# Minibinder swaps against an Lrp/AsnC ligand binding domain

The target was the Lrp/AsnC ligand binding domain-containing protein from Candidatus Bathyarchaeota archaeon.

Target sequence: MDAYILVNTDPGKIWDVAEKALEIKGVKMAHAVTGEFDVVIHVEFAKTDALSKIIKQVQAIKGVRKTQTLIAVPRPVRE

Starting binder: SSSLEEEVDELLDELDDLIEEFQETGPPDGVEELIITLSVDKDDFDDEAWYESLKRQLEAIIEVLRELIEEAS

Backbone model:
């Protein structure tokens, strides 16, 4: 399953947060973005307890102010 | 390890089960995927505040997901 962690950072922390996020097991990509959020983190996980641990680790990165996590539940394959 | 942490672990397990059930039931026509949102604020970061916030959000998500599954049946 896939999730996207949307991160707001302190000023000047965007690249530091993105680089630190990539060190977390389960993080596939980290993008600095423009708009309401500063970093978007792509996470792959099997169960939501693993995801909750990743979210906690991301929130603990110095310069992270808040996170929102979007869990993508794909349409089942019926073909 | 608190009773709050145990409650959150149980809610996470229930969420896993409901996600699987939603995938088996299938979304309504024209819906490509379900997006579930969890939010964490820096003010909620200490362990107790974090688990309490997560519990409330999981309870709300589970309620909505059950209604979506019922509507698809």
């Amino acid at each position: 399953m896939d999730a996207y962690i949307l991160v707001n950072t302190d000023p000047g922390k965007i690249w530091d947060v993105a680089e630190k996020a990539l060190e977390i097991k389960g993080v596939k990509m980290a993008h600095a973005v423009t708009g309401e959020f500063d970093v978007v983190i792509h996470v792959e996980f099997a169960k939501t307890d693993a995801l909750s641990k990743i979210i906690k680790q991301v929130q603990a990165i110095k310069g992270v102010r808040k996170t929102q996590t979007l869990i993508a539940v794909p349409r089942p394959v019926r073909e | 390890s608190s009773s709050l942490e145990e409650e959150v672990d149980e809610l996470l397990d229930e969420l896993d089960d409901l996600i699987e059930e939603f995938q088996e039931t299938g979304p309504p026509d024209g819906v490509e995927e379900l997006i579930i949102t969890l939010s964490v604020d820096k003010d909620d970061f200490d362990d107790e505040a974090w688990y309490e916030s997560l519990k409330r959000q999981l309870e709300a998500i589970i309620e909505v997901l059950r209604e979506l599954i019922e509507e698809a049946s």

Every structure and outcome described here came from a model's prediction, not from an experiment.

## The binder strand and its flanks

Under L15K, L38F and V40A, predicted binding was far worse than for the starting binder, which remained the working design. Binder L15, in the first helix, had rested on target T48, while strand residues L38 and V40 had formed backbone hydrogen bonds with target T69 and T67. The variant could not be placed reliably, and no single swap could be blamed.

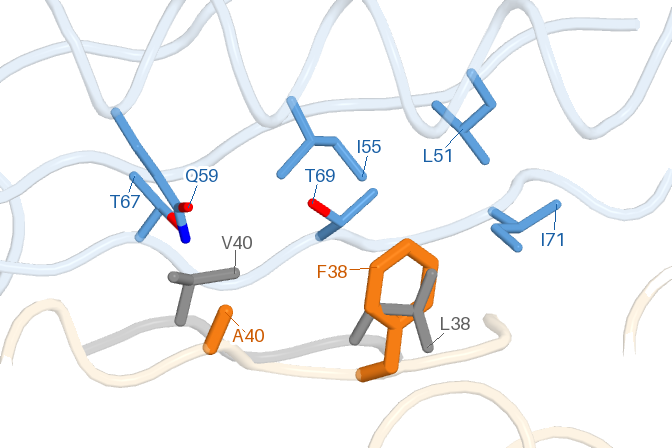
L38F and V40A near target I55, Q59, T67 and T69, with old side chains gray, new ones orange and target residues blue. Each close-up shows one of several predicted models, with close polar atoms joined by dashes; some don't hold up in repeat predictions, and the text doesn't count them.

In the L34I, D41H and F45E variant, modelled recognition of the target was poorer. Binder loop residues L34 and F45 had lain against target V73 and Q59/A60 respectively, whereas D41 had only grazed the surface. Trading a packing ring for a charge may have hurt, but the complex was too uncertain to tell.

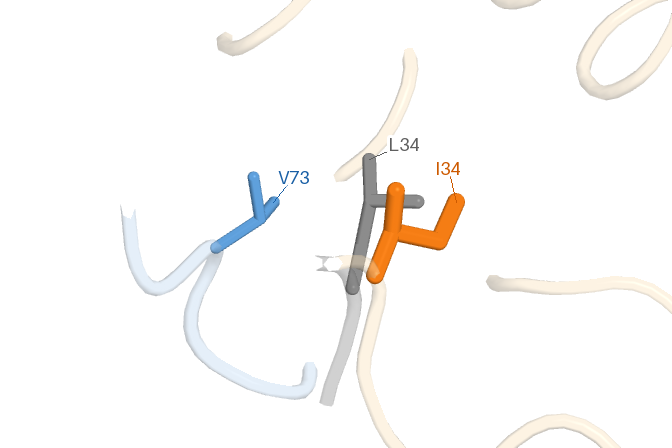
L34I beside target V73.

Swapping in I36L left a weaker predicted binder. This loop isoleucine had packed against target I71 and paired with its backbone. No dependable pose emerged with the equally hydrophobic leucine, suggesting that side-chain branching mattered here.

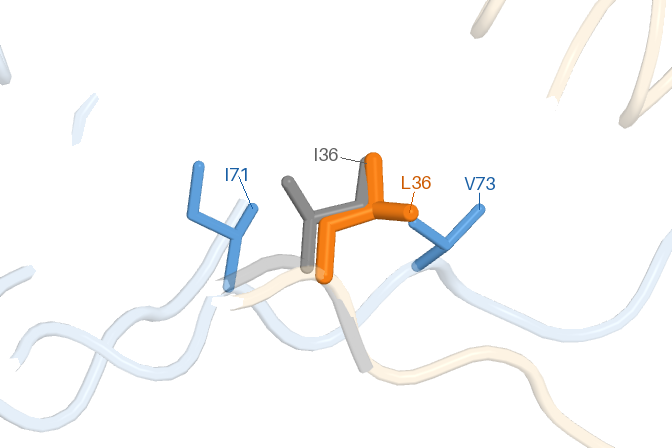
I36L with target I71 and V73.

The I19M, V40T and D41Y variant was classed by prediction as strongly affinity-reducing. Binder I19 had contacted target M1 and V73, and V40 had met target Q59. Threonine put a hydroxyl where a nonpolar group may have been preferred, although three swaps and an unresolved pose left the cause open.

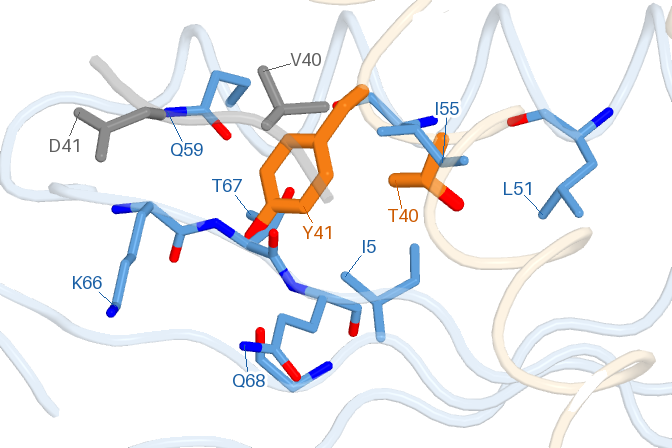
V40T and D41Y laid onto the earlier design's pose, near target I55, Q59, K66 and T67.

Once V40F was made, the computed interaction was strengthened, and this became the working design. Phenylalanine kept the backbone bond to target T67 and the packing against Q59, and also reached I55 in the target helix. The larger nonpolar side chain probably filled space that valine had left empty. Nearby, binder F45 shifted from target A60 to V64 and R65.

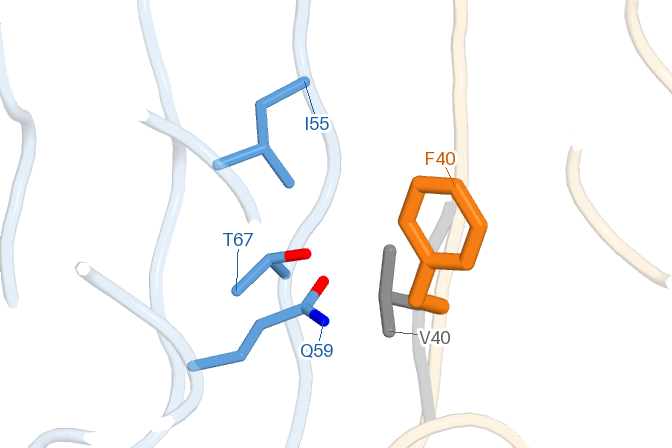
V40F with target I55, Q59 and T67.

## The helices and connecting loops

When the binder carried L12Q, D16Q and G30E, its expected affinity fell sharply. In the first helix, both glutamines lost packing against target T48, and Q16 also lost aspartate's hydrogen bond to that threonine's side chain. A new bond from Q12 to target S52 apparently did not compensate. Binder position 30 made no lasting contact in either form.

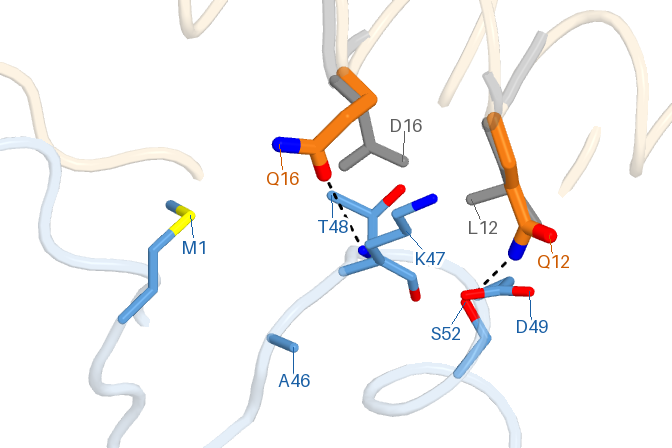
L12Q and D16Q near target K47, T48, D49 and S52.

Under K42R, predicted binding was essentially unaffected, and the working design kept lysine. The loop arginine retained contact with target R65, adding a salt bridge to target D10 and a hydrogen bond to the V64 backbone. However, binder F45 lost its packing against target V64 and R65, which may have cancelled the gain.

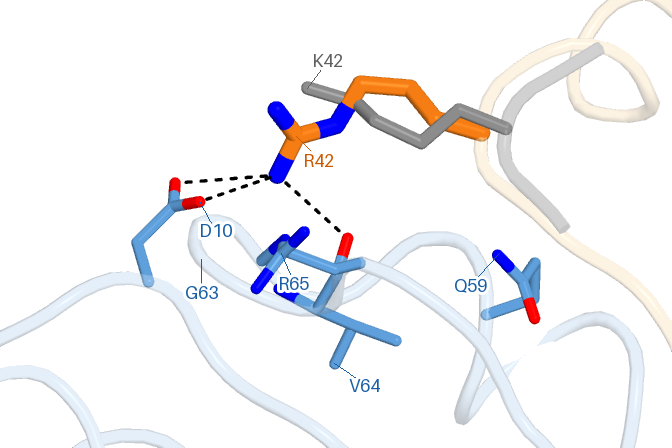
K42R with target D10, Q59, G63, V64 and R65.

In the E32Q variant, computed recognition was poorer. This loop position only brushed target R75 before and after, so direct contacts did not explain the result. Removing the negative charge may have weakened a longer-range attraction to that arginine.

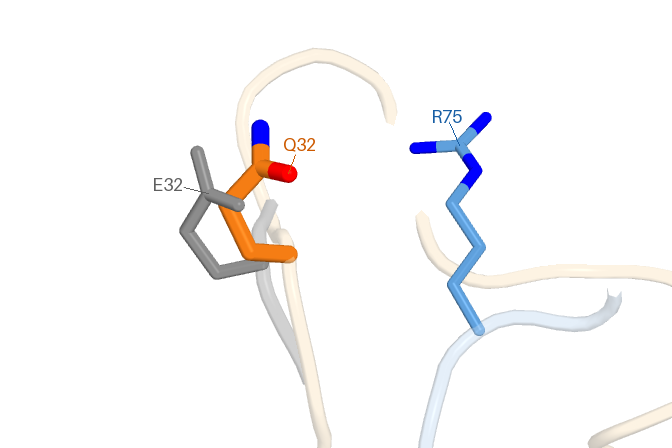
E32Q beside target R75.

Swapping in Q23E, K42R and W50F gave a stronger predicted binder, and all three joined the working design. Binder position 23 moved from target V73 to P74, and R42 again bridged to target D10, this time with binder F45's packing intact. In the second helix, F50 gave up tryptophan's contact with target S52, kept K56 and gained I55 and Q59. The smaller ring may have fitted the target helix better, but no swap could be credited separately, and K42R alone had been neutral.

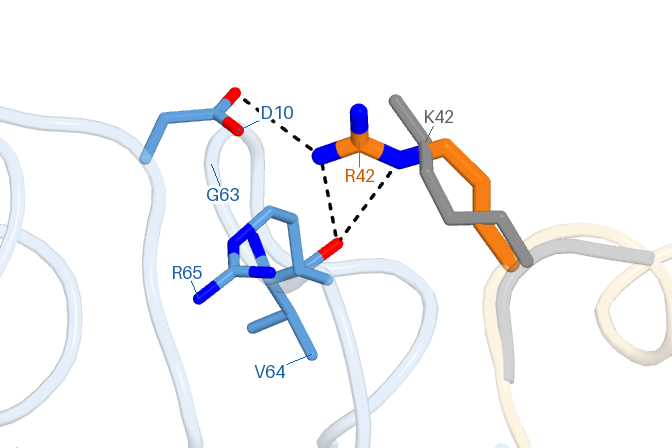
K42R with target D10, G63, V64 and R65.

The L34R variant was classed as affinity-enhancing in the model and became the working design. Leucine had leaned on target V73, yet arginine found no steady partner. Instead, binder P27 and V31 closed onto target V73, binder F22 moved from there to target P74, and binder I35 left target L70. The benefit therefore seemed indirect, perhaps through a rearranged loop.

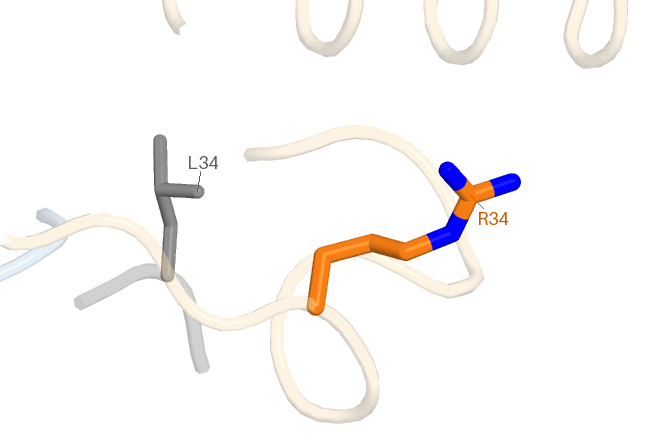
L34R, with the old binder laid onto the new pose and no target residue close enough to draw.

Once L15I was made, the modelled interaction was preserved at about the level of the working design, which kept leucine. Isoleucine only skimmed target T48, and binder P27 lost contact with target P76. Close packing from position 15 appeared dispensable, at least with a similar hydrophobic residue there.

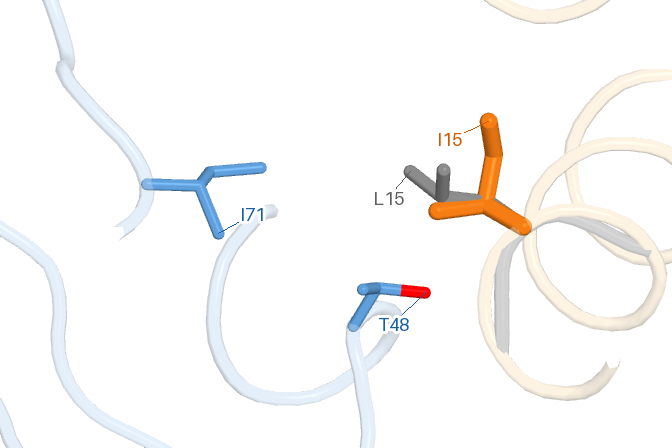
L15I with target T48 and I71.

When the binder carried E23S, F45R and L54H, its predicted affinity dropped steeply. S23 still met target P74, and H54, in the second helix, gained packing and a hydrogen bond with target S52. R45 replaced the ring's packing against target Q59, V64 and R65 with hydrogen bonds to the Q59 and V64 backbones. These polar contacts may have been a poor exchange for buried aromatic surface, though F45R was not tested alone.

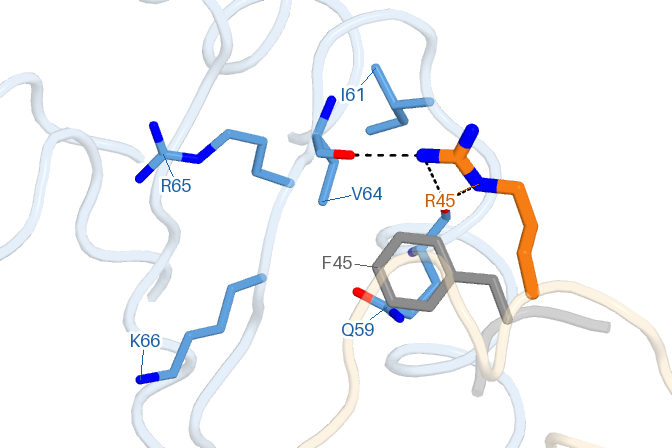
F45R among target Q59, I61, V64, R65 and K66.

## The strand pairing and the interface rim

Under L38F alone, computed binding was far worse. Leucine had paired with target T69 through its backbone, and the variant had no trustworthy pose. Since phenylalanine offered the same backbone groups, its bulk probably disturbed the seating of the strand or the binder's own fold.

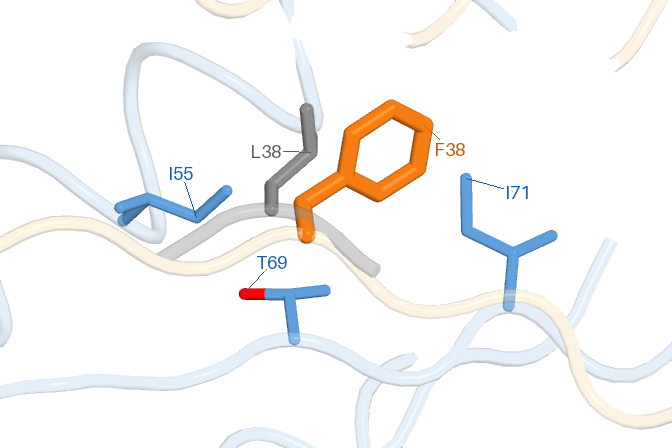
L38F near target I55, T69 and I71.

In the D41I, R42I and Y51W variant, predicted recognition was much poorer. Binder D41 and Y51 had made only glancing contacts, whereas R42 had engaged target D10, V64 and R65. Isoleucine could not supply arginine's salt bridge, but without a reliable pose the effects could not be separated.

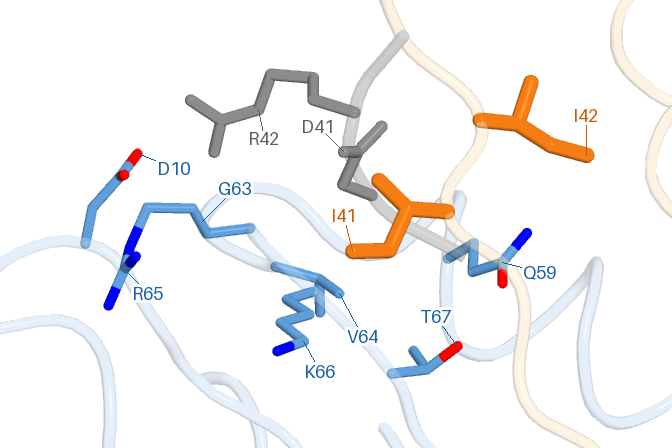
R42I and D41I laid onto the earlier design's pose, near target D10, V64, R65 and K66.

Swapping in F40H left a far weaker binder in the model. Phenylalanine had covered target I55 and Q59, and the histidine variant could not be placed with confidence. A ring alone was evidently not enough, and the smaller, more polar imidazole probably suited the surface around target I55 poorly.

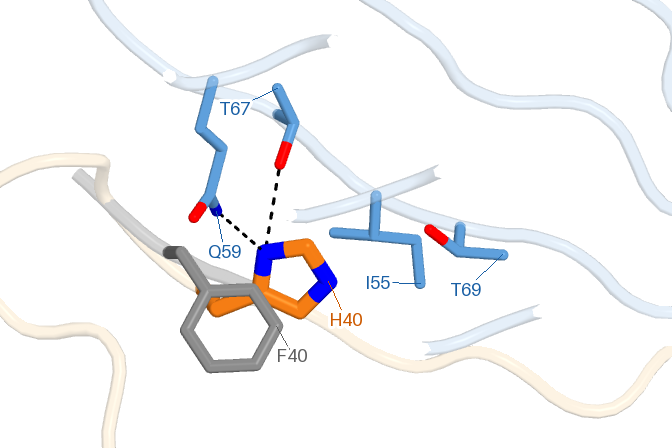
F40H with target I55, Q59, T67 and T69.

The P27G variant was classed by prediction as roughly affinity-neutral and was not kept. The loop proline had touched target V73, P74 and P76, while glycine held no stable contact, and binder F22 also slipped off target P74. This rim packing apparently contributed little overall.

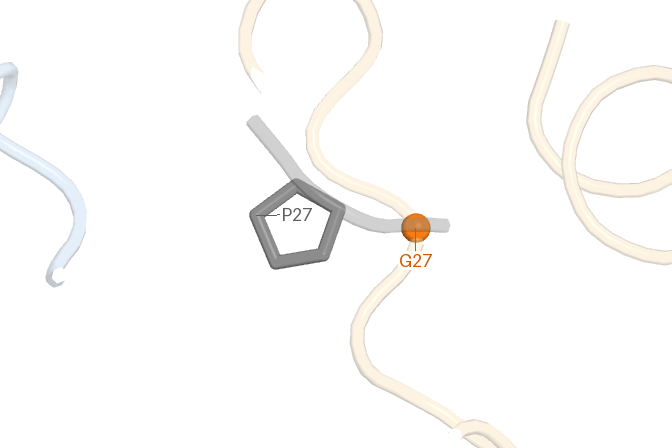
P27G, with the old binder laid onto the new pose and no target residue near enough to draw.

Once L15A, G26V and L54Y were made, the modelled interaction was severely undermined. Binder L15 had rested on target T48, while G26 and L54 had scarcely reached target P76 and S52. No credible complex emerged. A cavity from alanine, loop strain from valine or crowding from tyrosine could each have contributed.

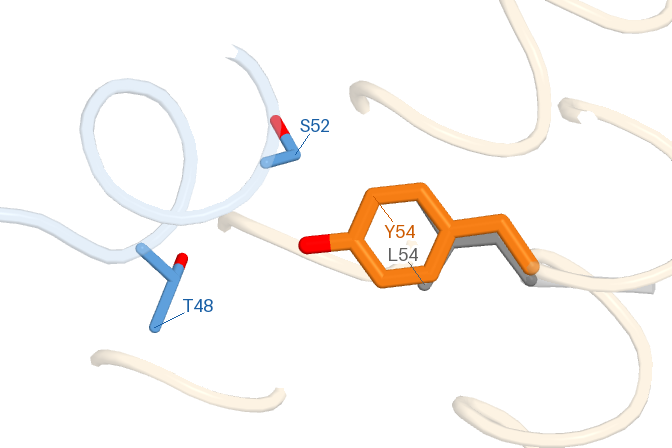
L54Y near target T48 and S52.

## The whole interface

The best design overall carried Q23E, L34R, V40F, K42R and W50F. It had a confidently modelled interface and was predicted to bind far better than the starting binder.

Final binder: SSSLEEEVDELLDELDDLIEEFEETGPPDGVEERIITLSFDRDDFDDEAFYESLKRQLEAIIEVLRELIEEAS

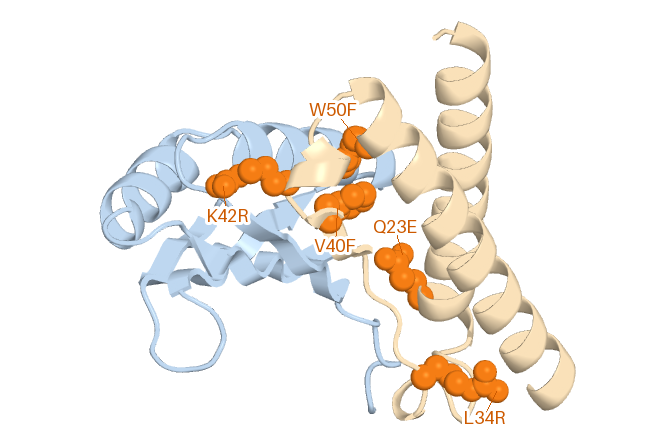
The whole final complex, with the target pale blue, the binder pale orange and side chains that differ from the start as orange spheres.

The predictions favored a binder strand paired with target T67 and T69, with leucine at binder position 38 and phenylalanine at 40 reaching target I55 and Q59. Binder F45 and F50 extended the aromatic packing around target Q59, bordered by salt bridges from binder R42 to target D10 and binder D47 to target K56. In the first helix, the favored designs kept hydrophobic L12 and hydrogen-bonding D16 against target T48. In the following binder loop, acidic E32, R34 and I36 were each preferred to the alternative tried, although none held a steady contact in the final complex.

The clearest things to avoid were phenylalanine at position 38 and histidine at 40. Polar replacements for L12 or F45 and loss of the D16 charge also fared poorly, but were seen only alongside other swaps. Overall, the predictions favored well-fitted nonpolar packing beside the paired strand, while extra hydrogen bonds alone did not reliably help.